# Substitutions in a nanobody against Immunity protein 51

Our target was Immunity protein 51: MTEAIDHADLAPLSLFDTSPGNYSLILSDNHFAEAADLFEAAGQEVSGYCWDAVAHTAVRVHAPELADRIGGFDPEAGMMCVYGNDEAALRELGLILSGAFHDRAKLAALIEVTDPGDWD

The starting nanobody, numbered sequentially along its chain, was: EVQLVESGGGLVQPGGSLRLSCAASGFTFSNFMMAWFRQAPGKEREFVAESPGAGVANYGASVVGRFTMSRDDSKNTVYLQMNSLRAEDTAVYYCAAKNIGRPHRGSRYWGQGTLVTVSS

Computed backbone of the complex, before any changes:
Amino acid sequence: MTEAIDHADLAPLSLFDTSPGNYSLILSDNHFAEAADLFEAAGQEVSGYCWDAVAHTAVRVHAPELADRIGGFDPEAGMMCVYGNDEAALRELGLILSGAFHDRAKLAALIEVTDPGDWD
Amino acid sequence: EVQLVESGGGLVQPGGSLRLSCAASGFTFSNFMMAWFRQAPGKEREFVAESPGAGVANYGASVVGRFTMSRDDSKNTVYLQMNSLRAEDTAVYYCAAKNIGRPHRGSRYWGQGTLVTVSS
């Protein structure tokens, strides 16, 4: 396997340093229109909170070992944000979310099993 | 006051190239997601590219592989190199900025746009 996953594999998520040893994984509202219909079908107006709920679900369903390697979740209406000091953990989550972004069936499946209380 | 001023638009033949610039002022440039959007007549505005920091960029599907976004934070300037231009790339191109280094406010600022025409 390639030794490094370049940024293009995470698209449209972005992973970057906020300071030395501190990283953020984000999805900006520039990309929310692509899947708005899937969130609307679940009764949700797409937002950073919606993608945050999907991120929590992705960890629970696909990579529960990441849960204690992620520093926290800091969404807002216009941006999903997950942060921490473990770049590899954030990159792995980013790959899962990028995969869901590009595969409507994967995203729909994550939405379907998202805890209703996580939609905030 | 935030200002974004695009330049570099013009008439170009199919297959040709153009380089757009956006000069930014009125904010701490490194705290901002910079982006390019475009709007063709009678169509909705379309995401083209975004960059949360130097060396990091995401692209819309219609331009990936043909367009390259870069930013020079020392000059408060972003660029869009557009190669292999097609008639469907004809649009007004807009520079945009969104604060990502502050408590995620969601405010977005737009430039005035620069027209790119791809025509024989």
């Amino acid at each position: 396997m390639t030794e490094a996953i370049d940024h293009a594999d995470l698209a449209p998520l972005s992973l970057f340093d906020t300071s030395p040893g501190n990283y953020s994984l984000i999805l900006s509202d520039n990309h929310f229109a692509e899947a708005a219909d899937l969130f609307e079908a679940a009764g949700q107006e797409v937002s950073g909170y919606c993608w945050d709920a999907v991120a929590h679900t992705a960890v629970r369903v696909h990579a529960p070992e990441l849960a204690d390697r992620i520093g926290g979740f800091d969404p807002e209406a216009g941006m999903m944000c997950v942060y921490g000091n473990d770049e590899a953990a954030l990159r792995e989550l980013g790959l899962i979310l990028s995969g869901a972004f590009h595969d409507r069936a994967k995203l729909a499946a994550l939405i379907e099993v998202t805890d209703p209380g996580d939609w905030d | 006051e935030v200002q974004l001023v695009e330049s570099g638009g013009g008439l170009v033949q199919p297959g040709g190239s153009l380089r757009l610039s956006c000069a930014a002022s009125g904010f701490t440039f490194s705290n901002f997601m910079m982006a390019w959007f475009r709007q063709a007549p009678g169509k909705e505005r379309e995401f083209v590219a975004e960059s949360p920091g130097a060396g990091v960029a995401n692209y819309g599907a219609s331009v990936v592989g043909r367009f390259t976004m870069s930013r020079d934070d020392s000059k408060n300037t972003v660029y869009l190199q557009m190669n292999s231009l097609r008639a469907e790339d004809t649009a007004v191109y807009y520079c945009a900025a969104k604060n990502i280094g502050r408590p995620h406010r969601g405010s977005r600022y737009w430039g005035q746009g620069t027209l790119v025409t791809v025509s024989s």

Every structure and binding effect here came from computation, and none was measured.

## M33A and R108Y

We begin with M33A in CDR1 and R108Y in CDR3. M33 had grazed the target's I26 and S28, while R108 made a salt bridge to its D29 and a hydrogen bond to N30.

All told, this variant was predicted to bind more weakly, and it had no reliable pose. Losing the charge opposite D29 may have hurt, though the smaller side chain at 33 could also have been responsible.

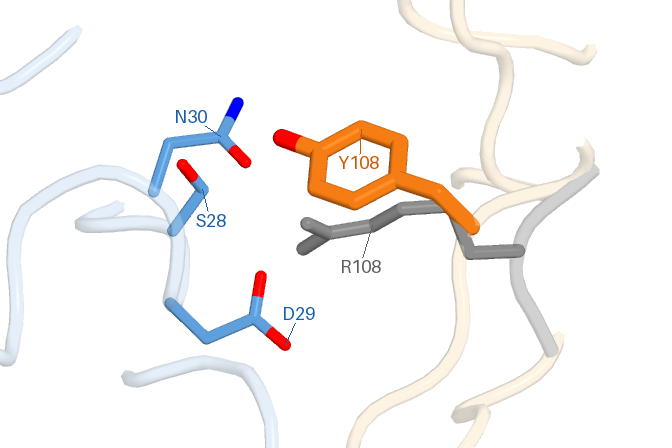
R108Y laid onto the earlier pose near target S28, D29 and N30, with the old side chain gray, the new one orange and target residues blue. The close-ups each come from a single predicted structure, whose polar contacts are dashed; some don't hold up in repeat predictions, and the text doesn't count them.

## K98F and R108G

K98F and R108G both fell in CDR3. Each old residue had formed a salt bridge with the target's D29. K98 also hydrogen-bonded to the backbone of G78, and R108 to N30.

Carrying these substitutions, the nanobody was predicted to be a weaker binder than the parent sequence, our best design so far. No dependable pose emerged. Neither phenylalanine nor glycine is charged, so D29 was plausibly left without a partner.

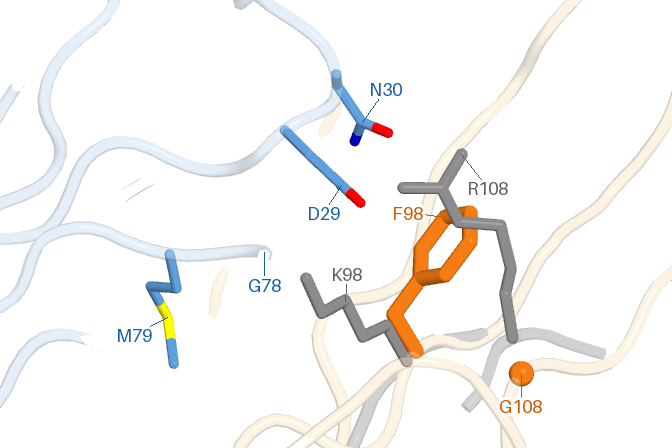
K98F and R108G laid onto the earlier pose, near target D29, N30, G78 and M79.

## M33E

M33E put a carboxylate where methionine had brushed the target's I26 and S28.

With glutamate there, predicted affinity fell, and the model could not place the binder with confidence. A charge beside the hydrophobic I26 would probably be costly to bury.

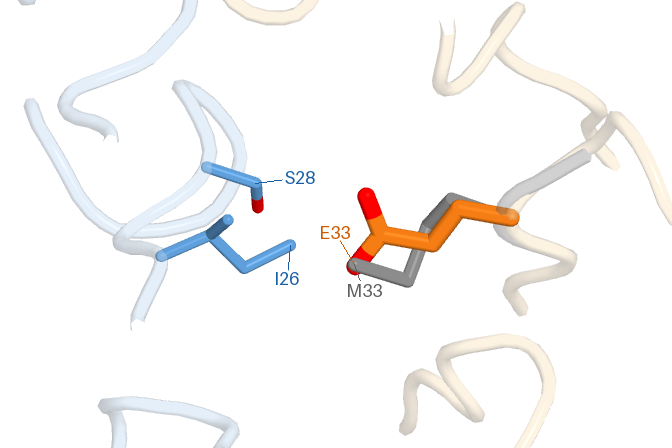
M33E laid onto the earlier pose, near target I26 and S28.

## M33L

M33L replaced that same flexible methionine, lying lightly against the target's I26 and S28, with a branched side chain.

Predicted binding after M33L was much stronger, and this became the parent sequence. L33 itself only skimmed I26, S28 and N30. Elsewhere, the binder's P52 gained packing against target I26 and its V56 against S14, while F37 lost touch with N30. Leucine may have helped its neighbors settle, since its own contacts hardly explained so large a gain.

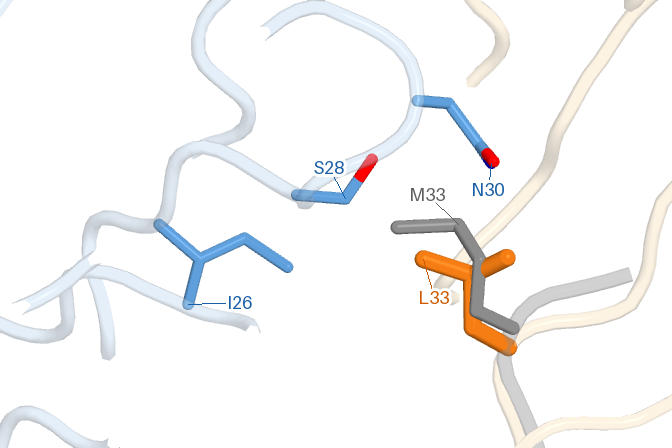
M33L with target I26, S28 and N30.

## N58T and R105N

Here N58T in CDR2 was paired with R105N in CDR3. N58 had rested against the target's P12, hydrogen-bonding to its backbone and to S14. R105 had held target D74 through a salt bridge and a backbone hydrogen bond, and lay against E76 and M79.

Incorporating the pair reduced predicted affinity. The pose shifted, T58 hydrogen-bonded to target H31 instead, and N105 found no lasting contact. New interactions, including a salt bridge from binder K98 to target E76, apparently did not cover the losses.

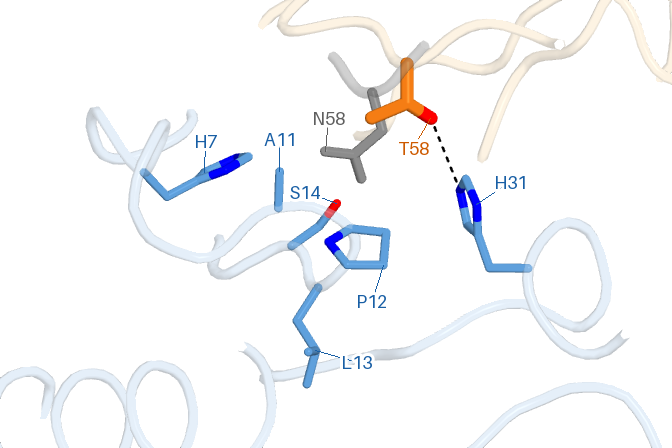
N58T with target A11, P12, S14 and H31.

## E50K

E50K reversed a charge in CDR2. The glutamate had hydrogen-bonded to the target's S28, N30 and H31, and also packed against H31.

All told, the E50K variant bound far more weakly in the prediction, with no trustworthy pose. A carboxylate accepts hydrogen bonds and lysine's ammonium group donates them, so the network probably could not survive the exchange.

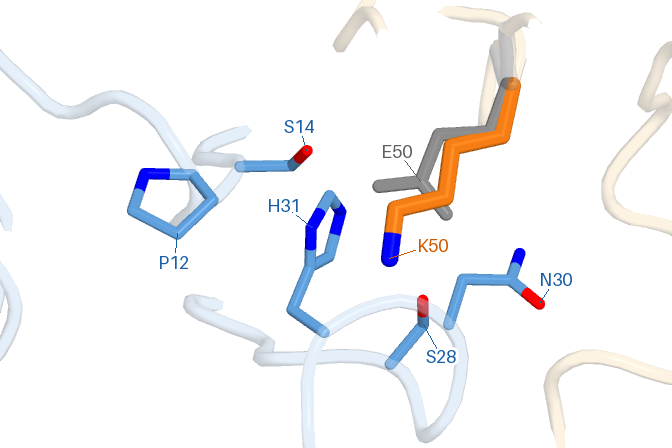
E50K laid onto the earlier pose, near target S28, N30 and H31.

## V56H and R105L

This variant combined V56H in CDR2 with R105L. V56 had packed against the target's H7 and S14, and R105 had bridged to D74 while lying along E76 and M79.

Carrying both, the nanobody was expected to be a far weaker binder than the parent sequence, and no convincing pose was found. Leucine could not have kept the salt bridge, but a polar ring at 56 may have cost something too.

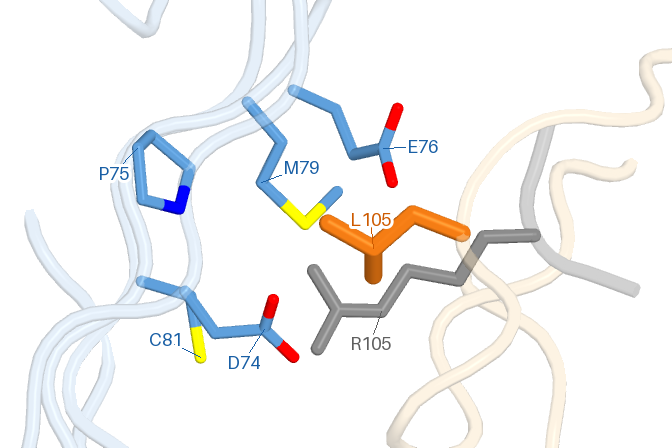
R105L with target D74, E76, M79 and C81.

## V56I and K98Q

V56I lengthened the valine that touched the target's H7 and S14. K98Q neutralized the lysine that reached its D29 and the backbone of G78.

With both in place, predicted affinity rose, and the pair entered the parent sequence. I56 packed against target H7 and F16, while Q98 had no consistent contact. Reaching an aromatic ring may have helped, although neither substitution was tested alone. Notice that lysine's salt bridge was evidently dispensable with the binder's R108 still present.

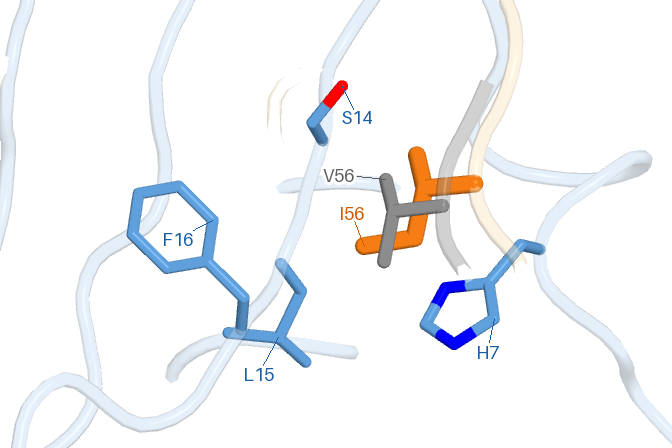
V56I with target H7, S14 and F16.

## I56Y and R102Q

I56Y came with R102Q in CDR3. I56 had sat against the target's H7 and F16, while R102 packed against its D74 and Y83 and made a salt bridge to D74.

Modelled binding after these substitutions was weaker. Y56 kept the packing and added a hydrogen bond to target D17, and Q102 hydrogen-bonded to E76. However, the salt bridge from 102 was gone, as was one between binder R105 and target E76. Those charge pairs may have been worth more than their replacements.

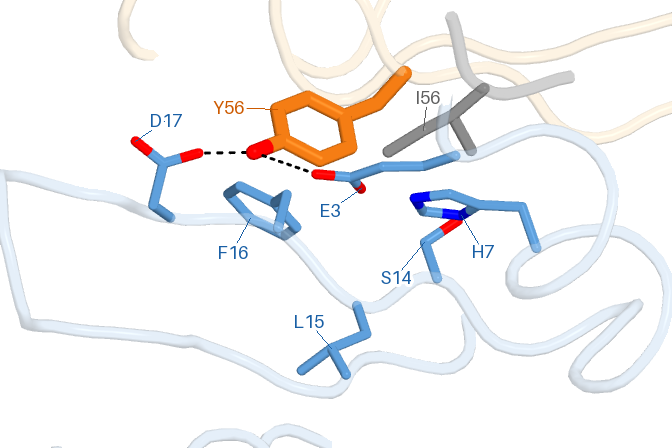
I56Y with target H7, F16 and D17.

## P103R

P103R added a positive charge to CDR3, where proline had only just reached the target's E76.

Incorporating it left predicted affinity about the same, so the parent sequence stayed. R103 found no regular partner, though binder R102 gained a hydrogen bond to target Y83 and R105 touched C81. A charge near an acidic loop seemingly offered little unless it actually paired.

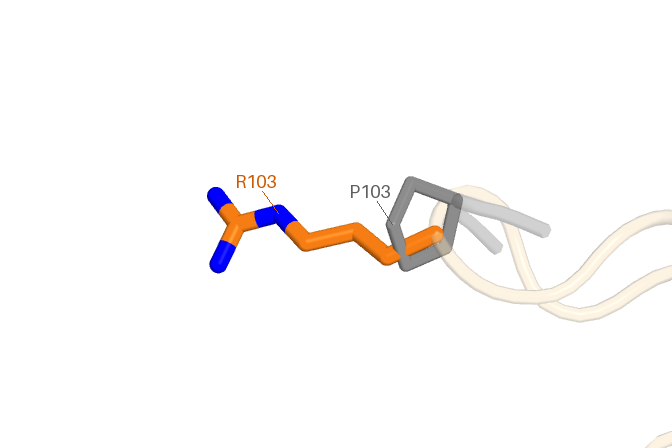
P103R, with no target residue close enough to be drawn.

## E50H

E50H put an imidazole in place of the carboxylate that hydrogen-bonded to the target's S28, N30 and H31.

All told, this variant was computed to bind far more weakly, and its pose was uncertain. Histidine can accept a hydrogen bond, but it probably matched neither the charge nor the geometry of glutamate.

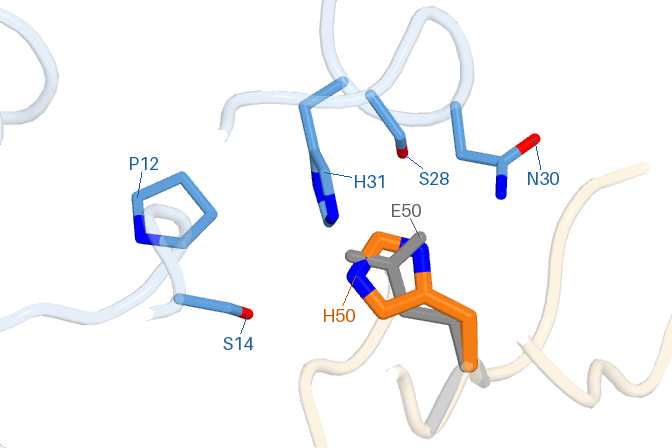
E50H laid onto the earlier pose, near target S28, N30 and H31.

## N58Y

N58Y brought a large ring to the position where asparagine had packed against the target's P12 and hydrogen-bonded to its backbone and to S14.

Carrying N58Y, the nanobody was predicted to bind about as well as the parent sequence, which was retained. Y58 lay against target A11, P12 and H31 and hydrogen-bonded to the backbone of L13. Broader packing and a new backbone bond appeared to offset what was lost.

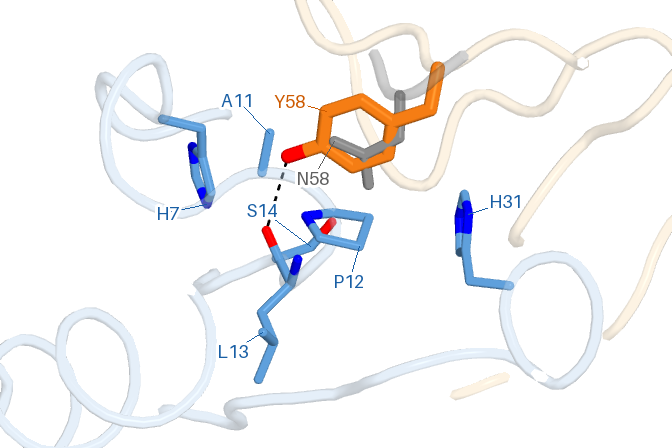
N58Y with target A11, P12, L13 and H31.

## N58K

N58K swapped the same neutral amide, bonded to the target's P12 backbone and S14, for a long, charged side chain.

With lysine there, predicted affinity dropped steeply, and no pose could be trusted. The site had accommodated tyrosine, so size alone was an unlikely cause. Burying an unpaired charge seemed more plausible.

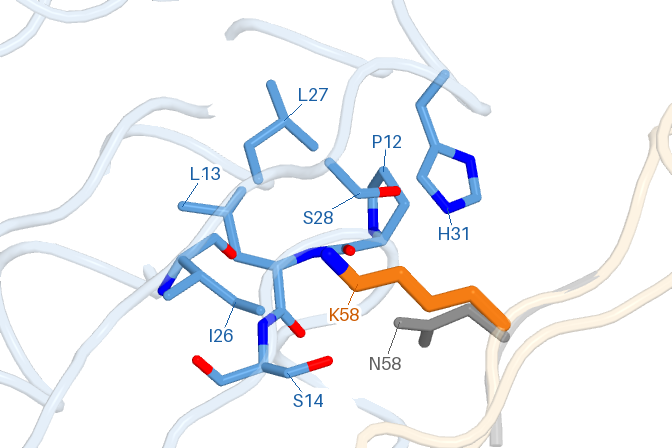
N58K laid onto the earlier pose, near target P12, S14, I26 and H31.

## Y59F and P103D

Y59F removed a hydroxyl in CDR2, and P103D added an acid to CDR3. Y59 had made only glancing contact with the target's H31, and P103 with its E76.

Computed binding after both was essentially unchanged, and neither was kept. Neither new residue held on to the target, although binder R102 gained packing against target C81. Having tolerated either charge, position 103 looked peripheral.

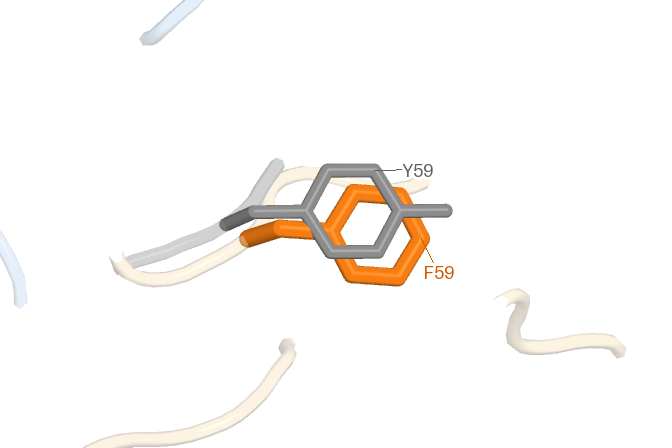
Y59F, with no target residue close enough to be drawn.

## N58V

N58V placed a small nonpolar side chain where asparagine had hydrogen-bonded to the target's S14 and the backbone of P12.

Incorporating it lowered predicted affinity. V58 still packed against P12 but could form no side-chain hydrogen bonds, and binder R105 lost its salt bridge to target E76. Unlike tyrosine, valine apparently offered too little in return.

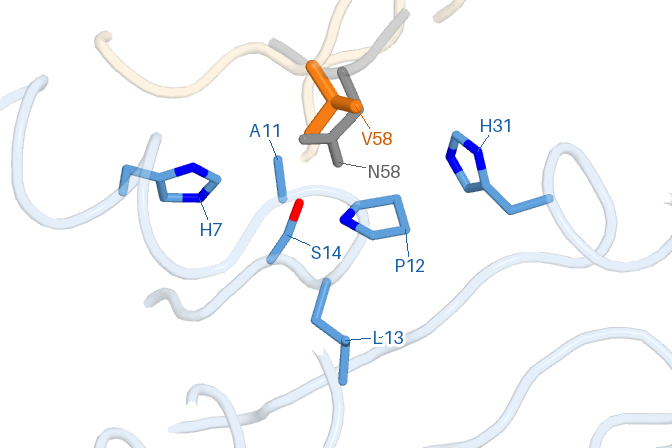
N58V with target P12, S14 and H31.

## E50Y and I56N

E50Y and I56N both altered CDR2. E50 had hydrogen-bonded to the target's S28, N30 and H31, and I56 had packed against its H7 and F16.

All told, the variant was predicted to bind far more weakly, without a credible pose. The other replacements at 50 made tyrosine the natural suspect, though a polar residue at 56 may have contributed.

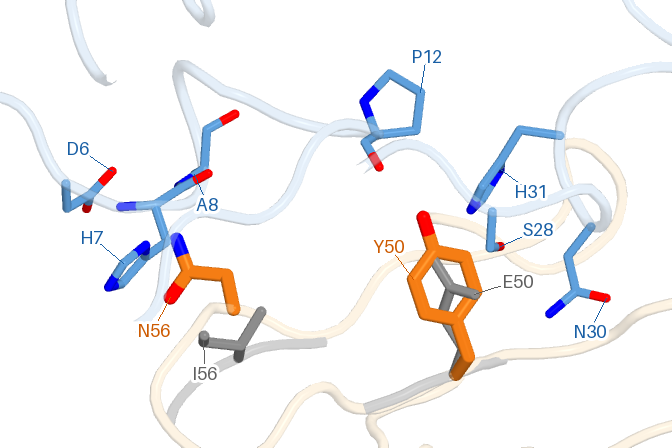
E50Y and I56N laid onto the earlier pose, near target H7, S28, N30 and H31.

## R108K

R108K shortened a basic side chain whose contact, in the current parent sequence, was a salt bridge to the target's D29.

Carrying R108K, the nanobody was predicted to be a stronger binder, and it became the parent sequence. K108 kept the bridge and hydrogen-bonded to target N30. Binder Q98 gained hydrogen bonds to S28 and D29, and F37 returned to N30, although E50 let go of S28 and R105 lost its bridge to E76. The smaller charged group may have let its neighbors fit better around this loop.

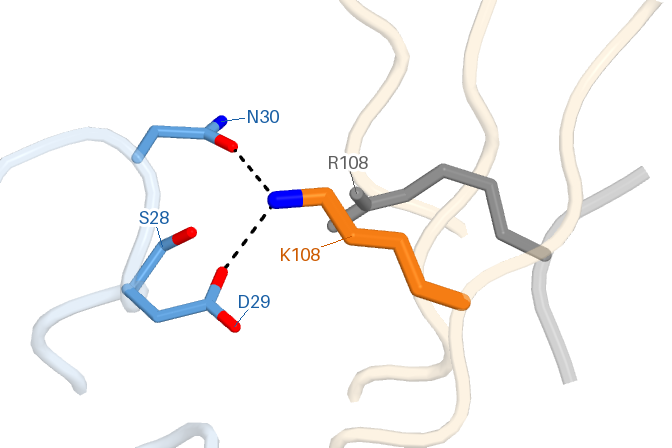
R108K with target S28, D29 and N30.

## Q98Y and G106A

Q98Y and G106A each added bulk to CDR3. Q98 had been hydrogen-bonding to the target's S28, D29 and G78 backbone and packing against M79, which G106 only brushed.

With both substitutions, predicted affinity fell sharply, and they were dropped. Y98 kept M79 and hydrogen-bonded to target N30, but glutamine's bonds were gone, and binder K108 and F37 lost their contacts with N30. A106 had no stable contact. The ring may have crowded this polar site, or alanine may have constrained the loop.

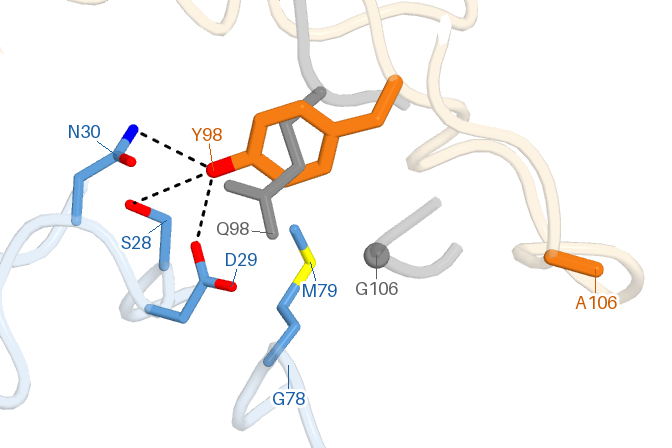
Q98Y and G106A with target S28, D29, N30, G78 and M79.

## What this target wants from a binder

The best design carried M33L, V56I, K98Q and R108K. It had a confidently modelled interface and was predicted to bind far more strongly than the start.

Its sequence was: EVQLVESGGGLVQPGGSLRLSCAASGFTFSNFLMAWFRQAPGKEREFVAESPGAGIANYGASVVGRFTMSRDDSKNTVYLQMNSLRAEDTAVYYCAAQNIGRPHRGSKYWGQGTLVTVSS

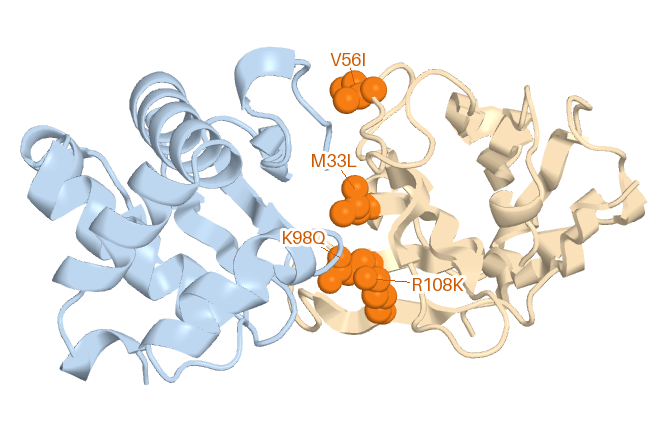
The final complex, with the target pale blue, the binder pale orange and side chains that differ from the start as orange spheres.

The predictions favored a precise polar fit around the target's S28 to H31. That meant glutamate at binder position 50, facing N30 and H31, and a positive charge at 108 for D29, with lysine preferred to arginine. Glutamine suited 98, though it arrived alongside V56I. The framework's F37 and F47 packed against this same stretch.

Nonpolar side chains did well nearby. Leucine at 33 gave the largest gain, and the binder's P52 and I100 lay against target F16. Isoleucine was retained at 56, although the final model placed it against target A4 and D6, so its exact partners remained uncertain. The binder's R102 and R105 paired with target D74, and variants lacking either fared worse, always in company with another substitution.

Position 58 accepted asparagine or tyrosine, both neutral and able to hydrogen-bond, although N58 was not among the final model's main contacts. Positions 59 and 103 seemed to matter little. What the predictions argued against was replacing E50, putting an acid at 33, putting lysine or valine at 58, or leaving the target's D29 and D74 short of basic partners.